# Tuning a minibinder against H/ACA ribonucleoprotein complex subunit 2

The surface this binder covers on H/ACA ribonucleoprotein complex subunit 2 is mostly one helix and its neighboring loops. The helix has a largely nonpolar middle, with acidic side chains toward both ends.

Target sequence: MTKIKAEPDGQEAPAEVCCGERTYQELLVNLNPIAQPLASRRLTRKLYKCIKKVVAVKQKQIRRGVKEVQKFVNKGEKGIVVLAGDTLPIEVYCHLPVMCEDRNLPYIYIPSKTDLGAAAGSKRPTCVIMVKPHEEYQEAYDECLEEVQALPSPL

Starting binder, 77 residues: AIIDKRKRRIVKRIIRELKRVIKELERRGPDKKTKRIIKVLRELLRIFKRWIKNDKVNKRKISLMERVLKALIKIVK

The binder lays its second and third helices across this patch. Its Leu44, Ile47, Trp51 and Leu64 surround target Val98, while its Arg50 and Arg60 form salt bridges with target Asp102 and Glu101, respectively. Every structure and outcome here is a computed view of the interface, not a lab measurement. Each candidate is compared with the baseline, meaning the best design so far.

## 1. I75E

In the I75E variant, the predicted interaction with the target is strengthened. Ile75, on binder helix 3, only grazes target Glu91, whereas the glutamate rests against target Pro89. Elsewhere, binder Arg36 meets target Glu91 and binder Arg60 hydrogen bonds to target Ser153. These gains may outweigh the new negative charge near Glu91, which should be repulsive. I75E joins the baseline.

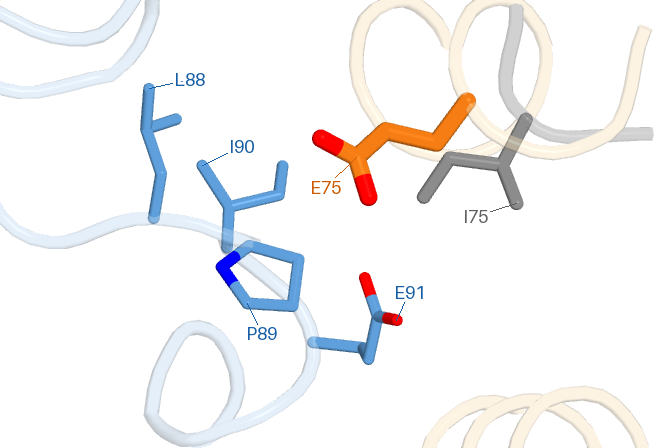
I75E, with the old side chain in gray, the new one in orange, and target Leu88, Pro89, Ile90 and Glu91 in blue. Only one of the repeated predictions is pictured each time, with dashes for its possible hydrogen bonds; the text goes by what most predictions agree on, which may be fewer bonds.

## 2. K56R

If we introduce K56R, we see steady predicted binding. Neither side chain keeps hold of the target from this binder loop. Binder Arg67 picks up target Gln36 while binder Arg36 leaves target Glu91, and the baseline stands.

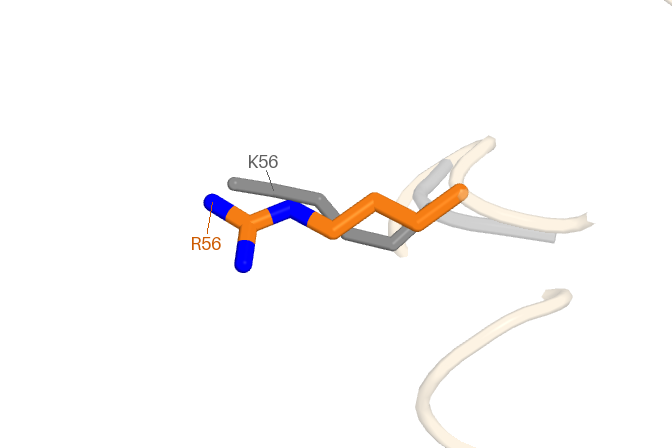
K56R, with no target residue near enough to draw.

## 3. R60K

If you make R60K on helix 3, modelled binding stays put. Lysine preserves the salt bridge to target Glu101 but drops the hydrogen bond to target Ser153, which suggests that bond is dispensable. The baseline keeps Arg60.

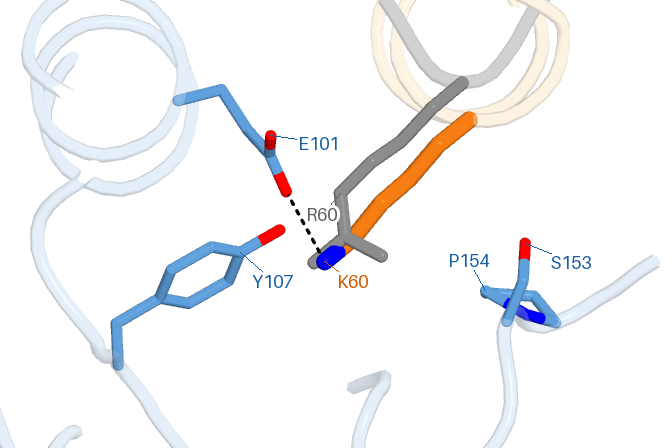
R60K beside target Glu101, Tyr107, Ser153 and Pro154.

## 4. R60P

Predicted binding, given R60P, stays level. Proline sits against target Ser153, giving up both the hydrogen bond there and the salt bridge to target Glu101. Apparently even the positive charge is optional here. The mutation is not kept.

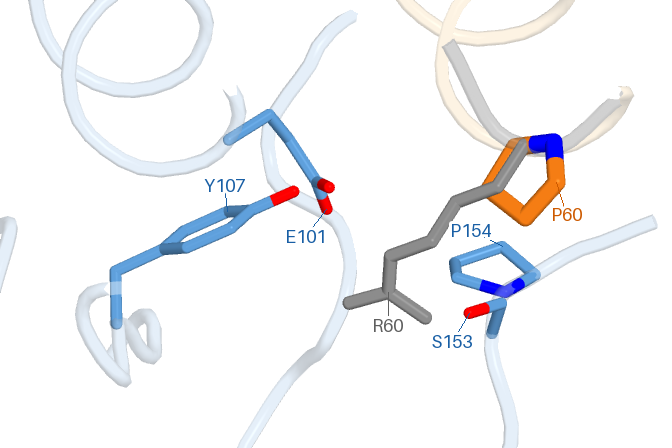
R60P beside target Glu101, Tyr107, Ser153 and Pro154.

## 5. E75F

In the E75F variant, the computed interaction is weakened. The ring trades target Pro89 for Pro33, Leu88 and Ile90. Binder Val40 and Phe48 also gain contacts, though binder Arg36 loses target Glu91. The extra packing doesn't explain a decline, but with both isoleucine and phenylalanine trailing glutamate, this position may prefer a polar residue. Glu75 stays.

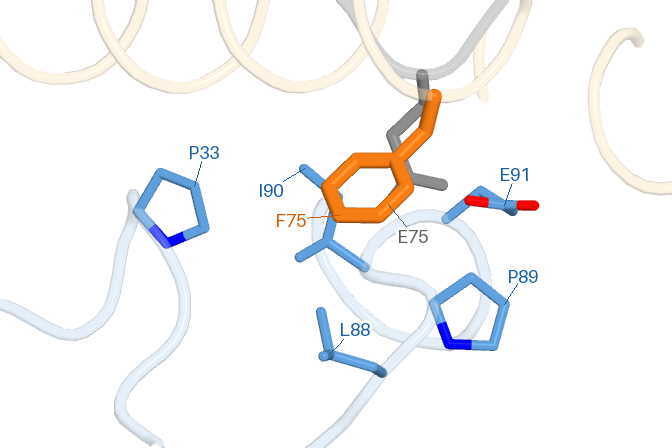
E75F among target Pro33, Leu88, Pro89, Ile90 and Glu91.

## 6. L44H

If we introduce L44H, we see looser predicted binding. Leu44, on binder helix 2, lies against target His95 and Val98. Histidine retains both and adds target Cys94, while binder Lys59 and Arg67 gain peripheral contacts. The likely cost is burying a polar ring where leucine suits the nonpolar surface. Leu44 stays.

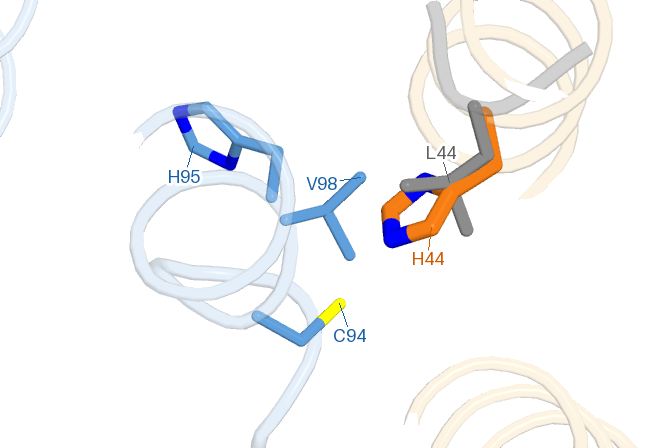
L44H with target Cys94, His95 and Val98.

## 7. R60Q

If you make R60Q, binding is expected to hold. Glutamine touches and hydrogen bonds to target Ser153 but lets go of target Glu101, and binder Val68 gains target Ile34. As with proline, losing the salt bridge seems to cost little. The baseline is unchanged.

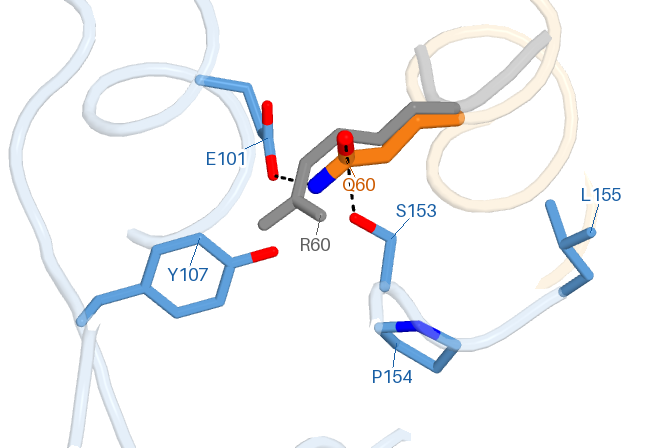
R60Q near target Glu101, Tyr107, Ser153, Pro154 and Leu155.

## 8. V40A

Modelled binding, given V40A, stays level. In the baseline, this helix 2 valine only skims target Glu91, Cys94 and His95, and alanine still skims the first two. Binder Lys33 and Arg36 form salt bridges to Glu91 while binder Leu44 loses His95, possibly an even trade. Val40 remains.

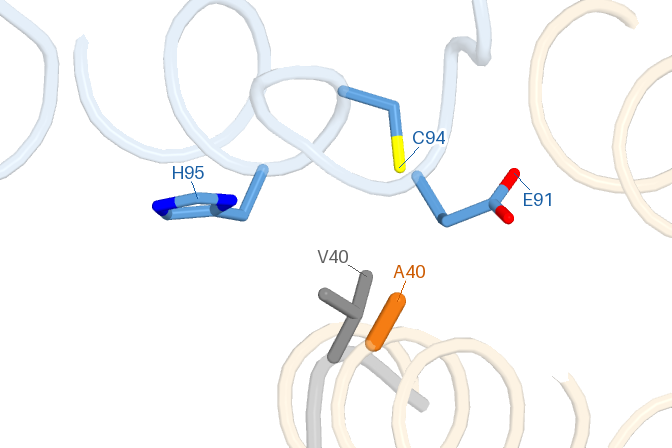
V40A facing target Glu91, Cys94 and His95.

## 9. I37V

In the I37V variant, the predicted interaction is preserved. Valine reaches target Glu91 from helix 2 just as isoleucine does, so the extra carbon looks unnecessary. Binder Glu75 adds a hydrogen bond to the backbone of target Ile90, but the baseline stands.

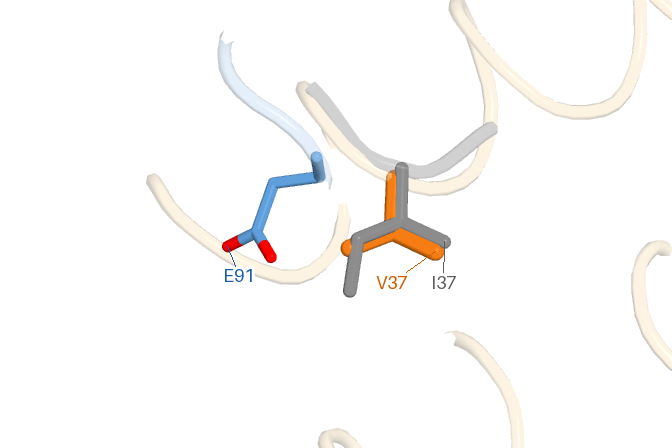
I37V next to target Glu91.

## 10. E43L

If we introduce E43L, we see tighter predicted binding. Glu43, on binder helix 2, has no lasting target contact, whereas leucine settles against target His95. Binder Lys33 also gains a salt bridge to target Glu91, and binder Arg36 hydrogen bonds to the backbone of target Glu91 and Val92. Leucine plausibly extends the nonpolar interface while removing a negative charge near an acidic surface. E43L joins I75E in the baseline.

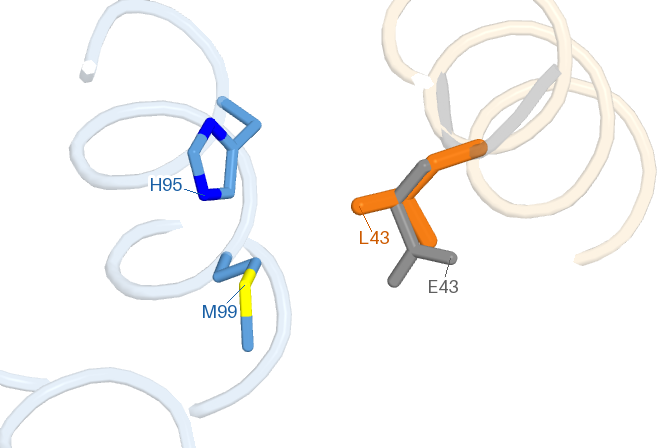
E43L with target His95 and Met99.

## 11. K77Q

If you make K77Q, computed binding stays put. The binder's last residue has no consistent target partner as either lysine or glutamine. Binder Arg67 gains target Gln36 without evident benefit, and Lys77 stays.

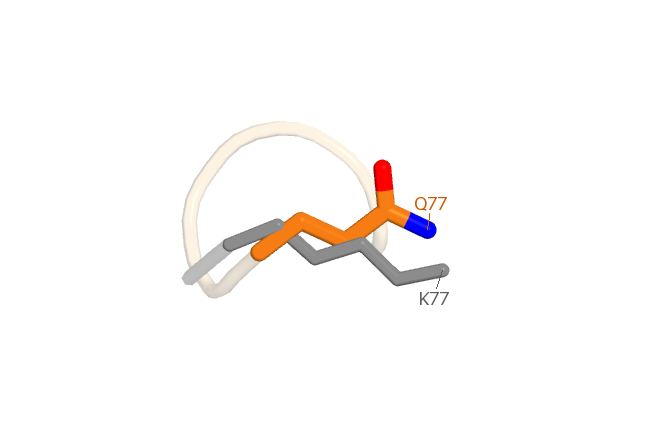
K77Q, with no target residue within drawing range.

## 12. S63V

Predicted binding, given S63V, holds level. Ser63, on binder helix 3, brushes target Pro154 and Leu155. Valine contacts them more fully, and binder Arg67 reaches target Ile34. Packing against the target's tail may simply be worth little, and the baseline keeps serine.

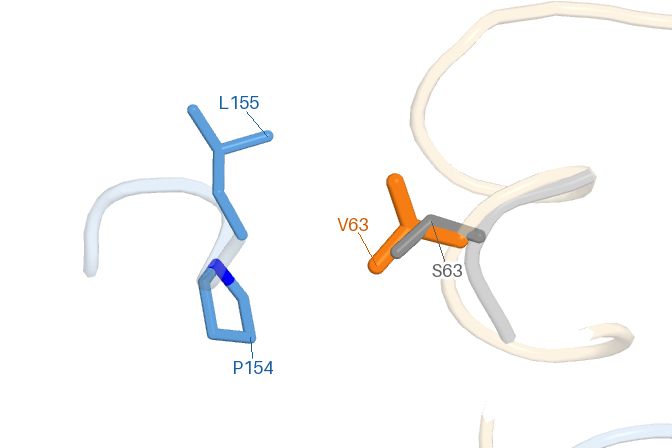
S63V beside target Pro154 and Leu155.

## 13. K56R

With K56R made on the baseline that now carries E43L, the modelled interaction is preserved. Again, neither loop residue engages the target steadily, and binder Arg67 picks up target Gln36. Lys56 stays.

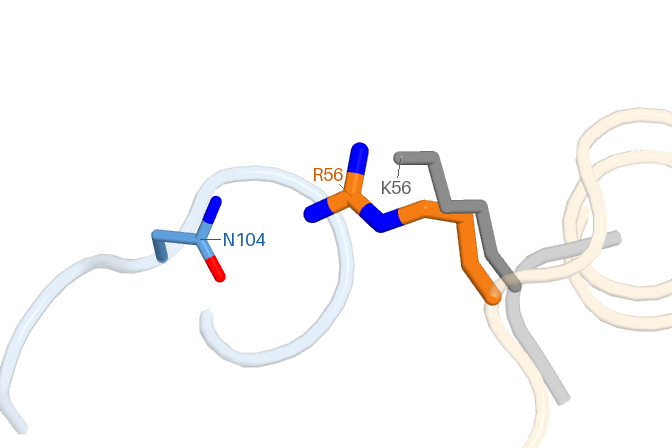
K56R with target Asn104.

## 14. D55G

If we introduce D55G, we can expect steady binding. Neither aspartate nor glycine holds a target contact from this binder loop. The salt bridge from binder Lys33 to target Glu91 disappears, which suggests it is not essential. The mutation is not carried forward.

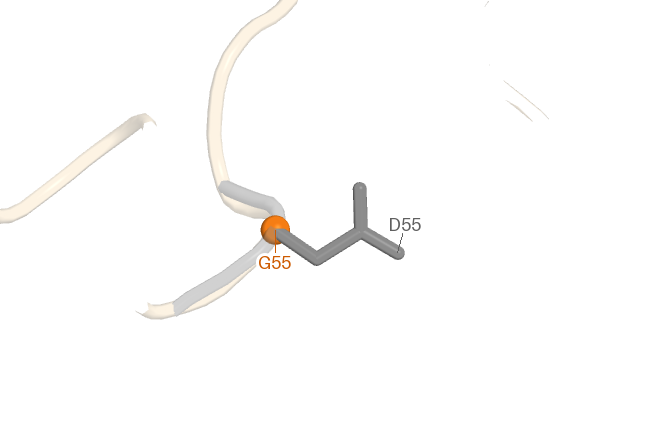
D55G, with no target residue close enough to show.

## 15. I3L

If you make I3L, predicted binding doesn't move. This position near the binder's N-terminus lies off the interface with either side chain, so the baseline keeps Ile3.

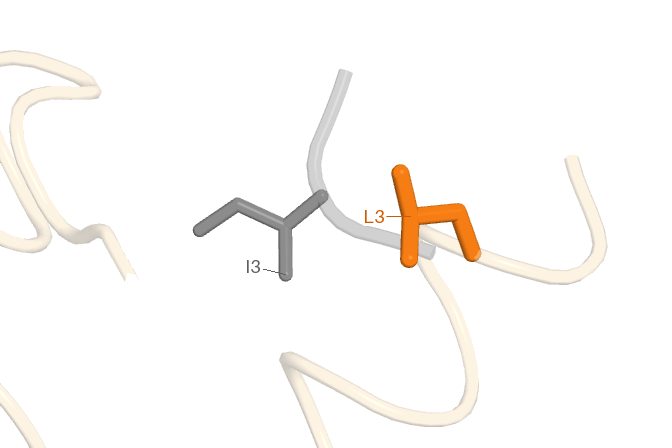
I3L, with the old binder overlaid on the new pose and no target residue near enough to draw.

## 16. M65I

Computed binding, given M65I, stays level. On binder helix 3, isoleucine turns methionine's glancing touch of target Val98 into firmer packing. That may be offset by binder Leu44 losing target His95 and binder Arg60 losing its hydrogen bond to target Ser153. Met65 remains.

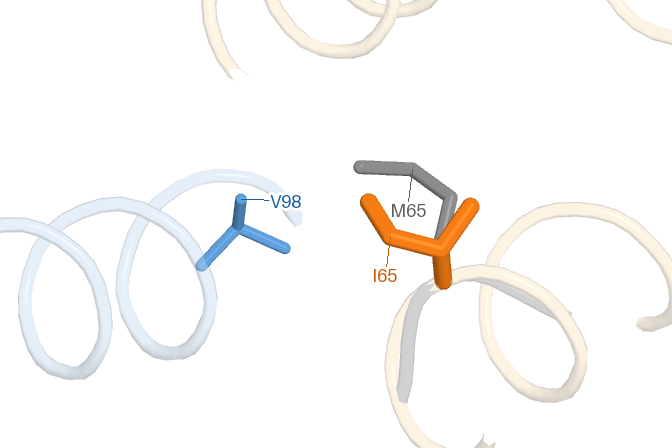
M65I next to target Val98.

## 17. S63Y

In the S63Y variant, the predicted interaction is maintained. Where serine hardly reaches the target's tail, tyrosine leans on target Pro154 and hydrogen bonds to target Gln36. Binder Arg67 also meets Gln36, while binder Arg60 loses target Ser153. As with valine, more contact at this edge brings no clear gain, and Ser63 stays.

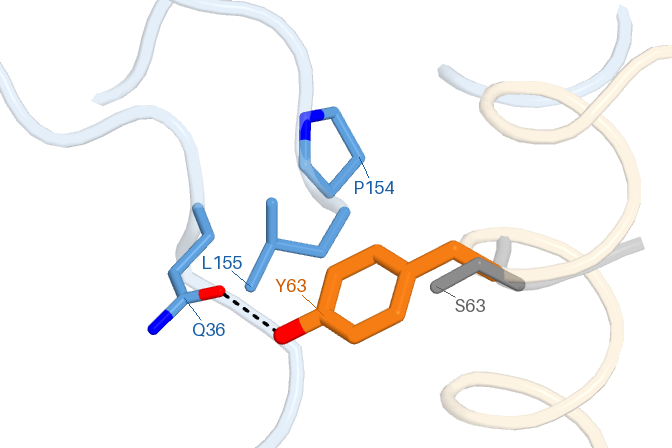
S63Y with target Gln36, Pro154 and Leu155.

## 18. L64Y

If we introduce L64Y, we see far looser predicted binding. Leu64, on binder helix 3, fits against target Pro97, Val98 and Glu101. Tyrosine keeps the first two, reaches target Ile34 and hydrogen bonds to the backbone of target Cys94.

Although binder Val40 and Arg60 gain contacts, binder Leu72 loses Cys94. Target Glu91 also loses its salt bridge with binder Lys33 and its backbone hydrogen bond with binder Arg36. The ring is probably too bulky for this central site and shifts both binder helices. Leu64 stays.

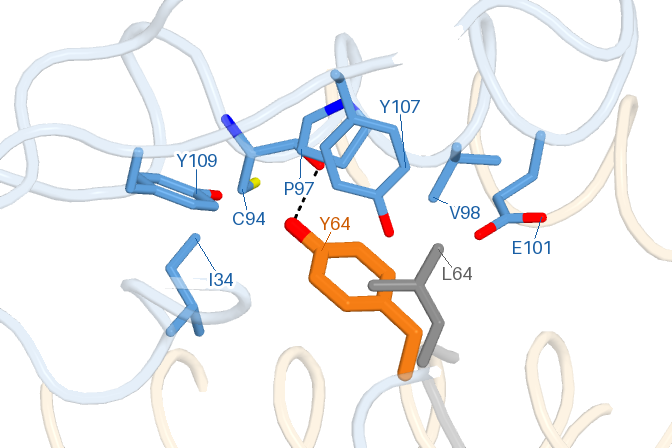
L64Y among target Ile34, Cys94, Pro97, Val98, Glu101, Tyr107 and Tyr109.

## What this target wants from a binder

The best design overall carries I75E and E43L, and it is predicted to bind better than the start, with a confidently modelled interface.

Final sequence: AIIDKRKRRIVKRIIRELKRVIKELERRGPDKKTKRIIKVLRLLLRIFKRWIKNDKVNKRKISLMERVLKALIKEVK

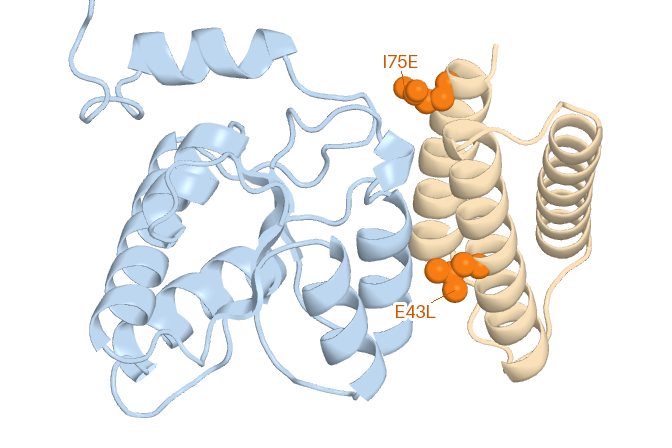
The final complex, with the target in pale blue, the binder in pale orange, and the I75E and E43L side chains as orange spheres.

The predictions favor a fitted, nonpolar core over target Cys94, His95, Pro97 and Val98. Binder Leu44, Ile47, Trp51, Leu64, Val68 and Leu72 supply it, and leucine at 43 extends it. Of these positions, only 43, 44 and 64 are tested, and leucine comes out ahead at each.

Around the core, binder Lys33 and Arg36 meet target Glu91, binder Arg50 pairs with target Asp102, and binder Arg60 pairs with target Glu101. Positive residues suit this acidic rim, although position 60 does about as well without a charge. At binder position 75, the predictions prefer glutamate to isoleucine or phenylalanine, despite the like charge nearby.

The things to avoid are a polar ring at binder position 44, phenylalanine at 75 and, above all, a bulky tyrosine at 64. Each makes new contacts yet lowers predicted binding. The mutations tried in the binder's loops, at its ends and opposite the target's tail make little difference.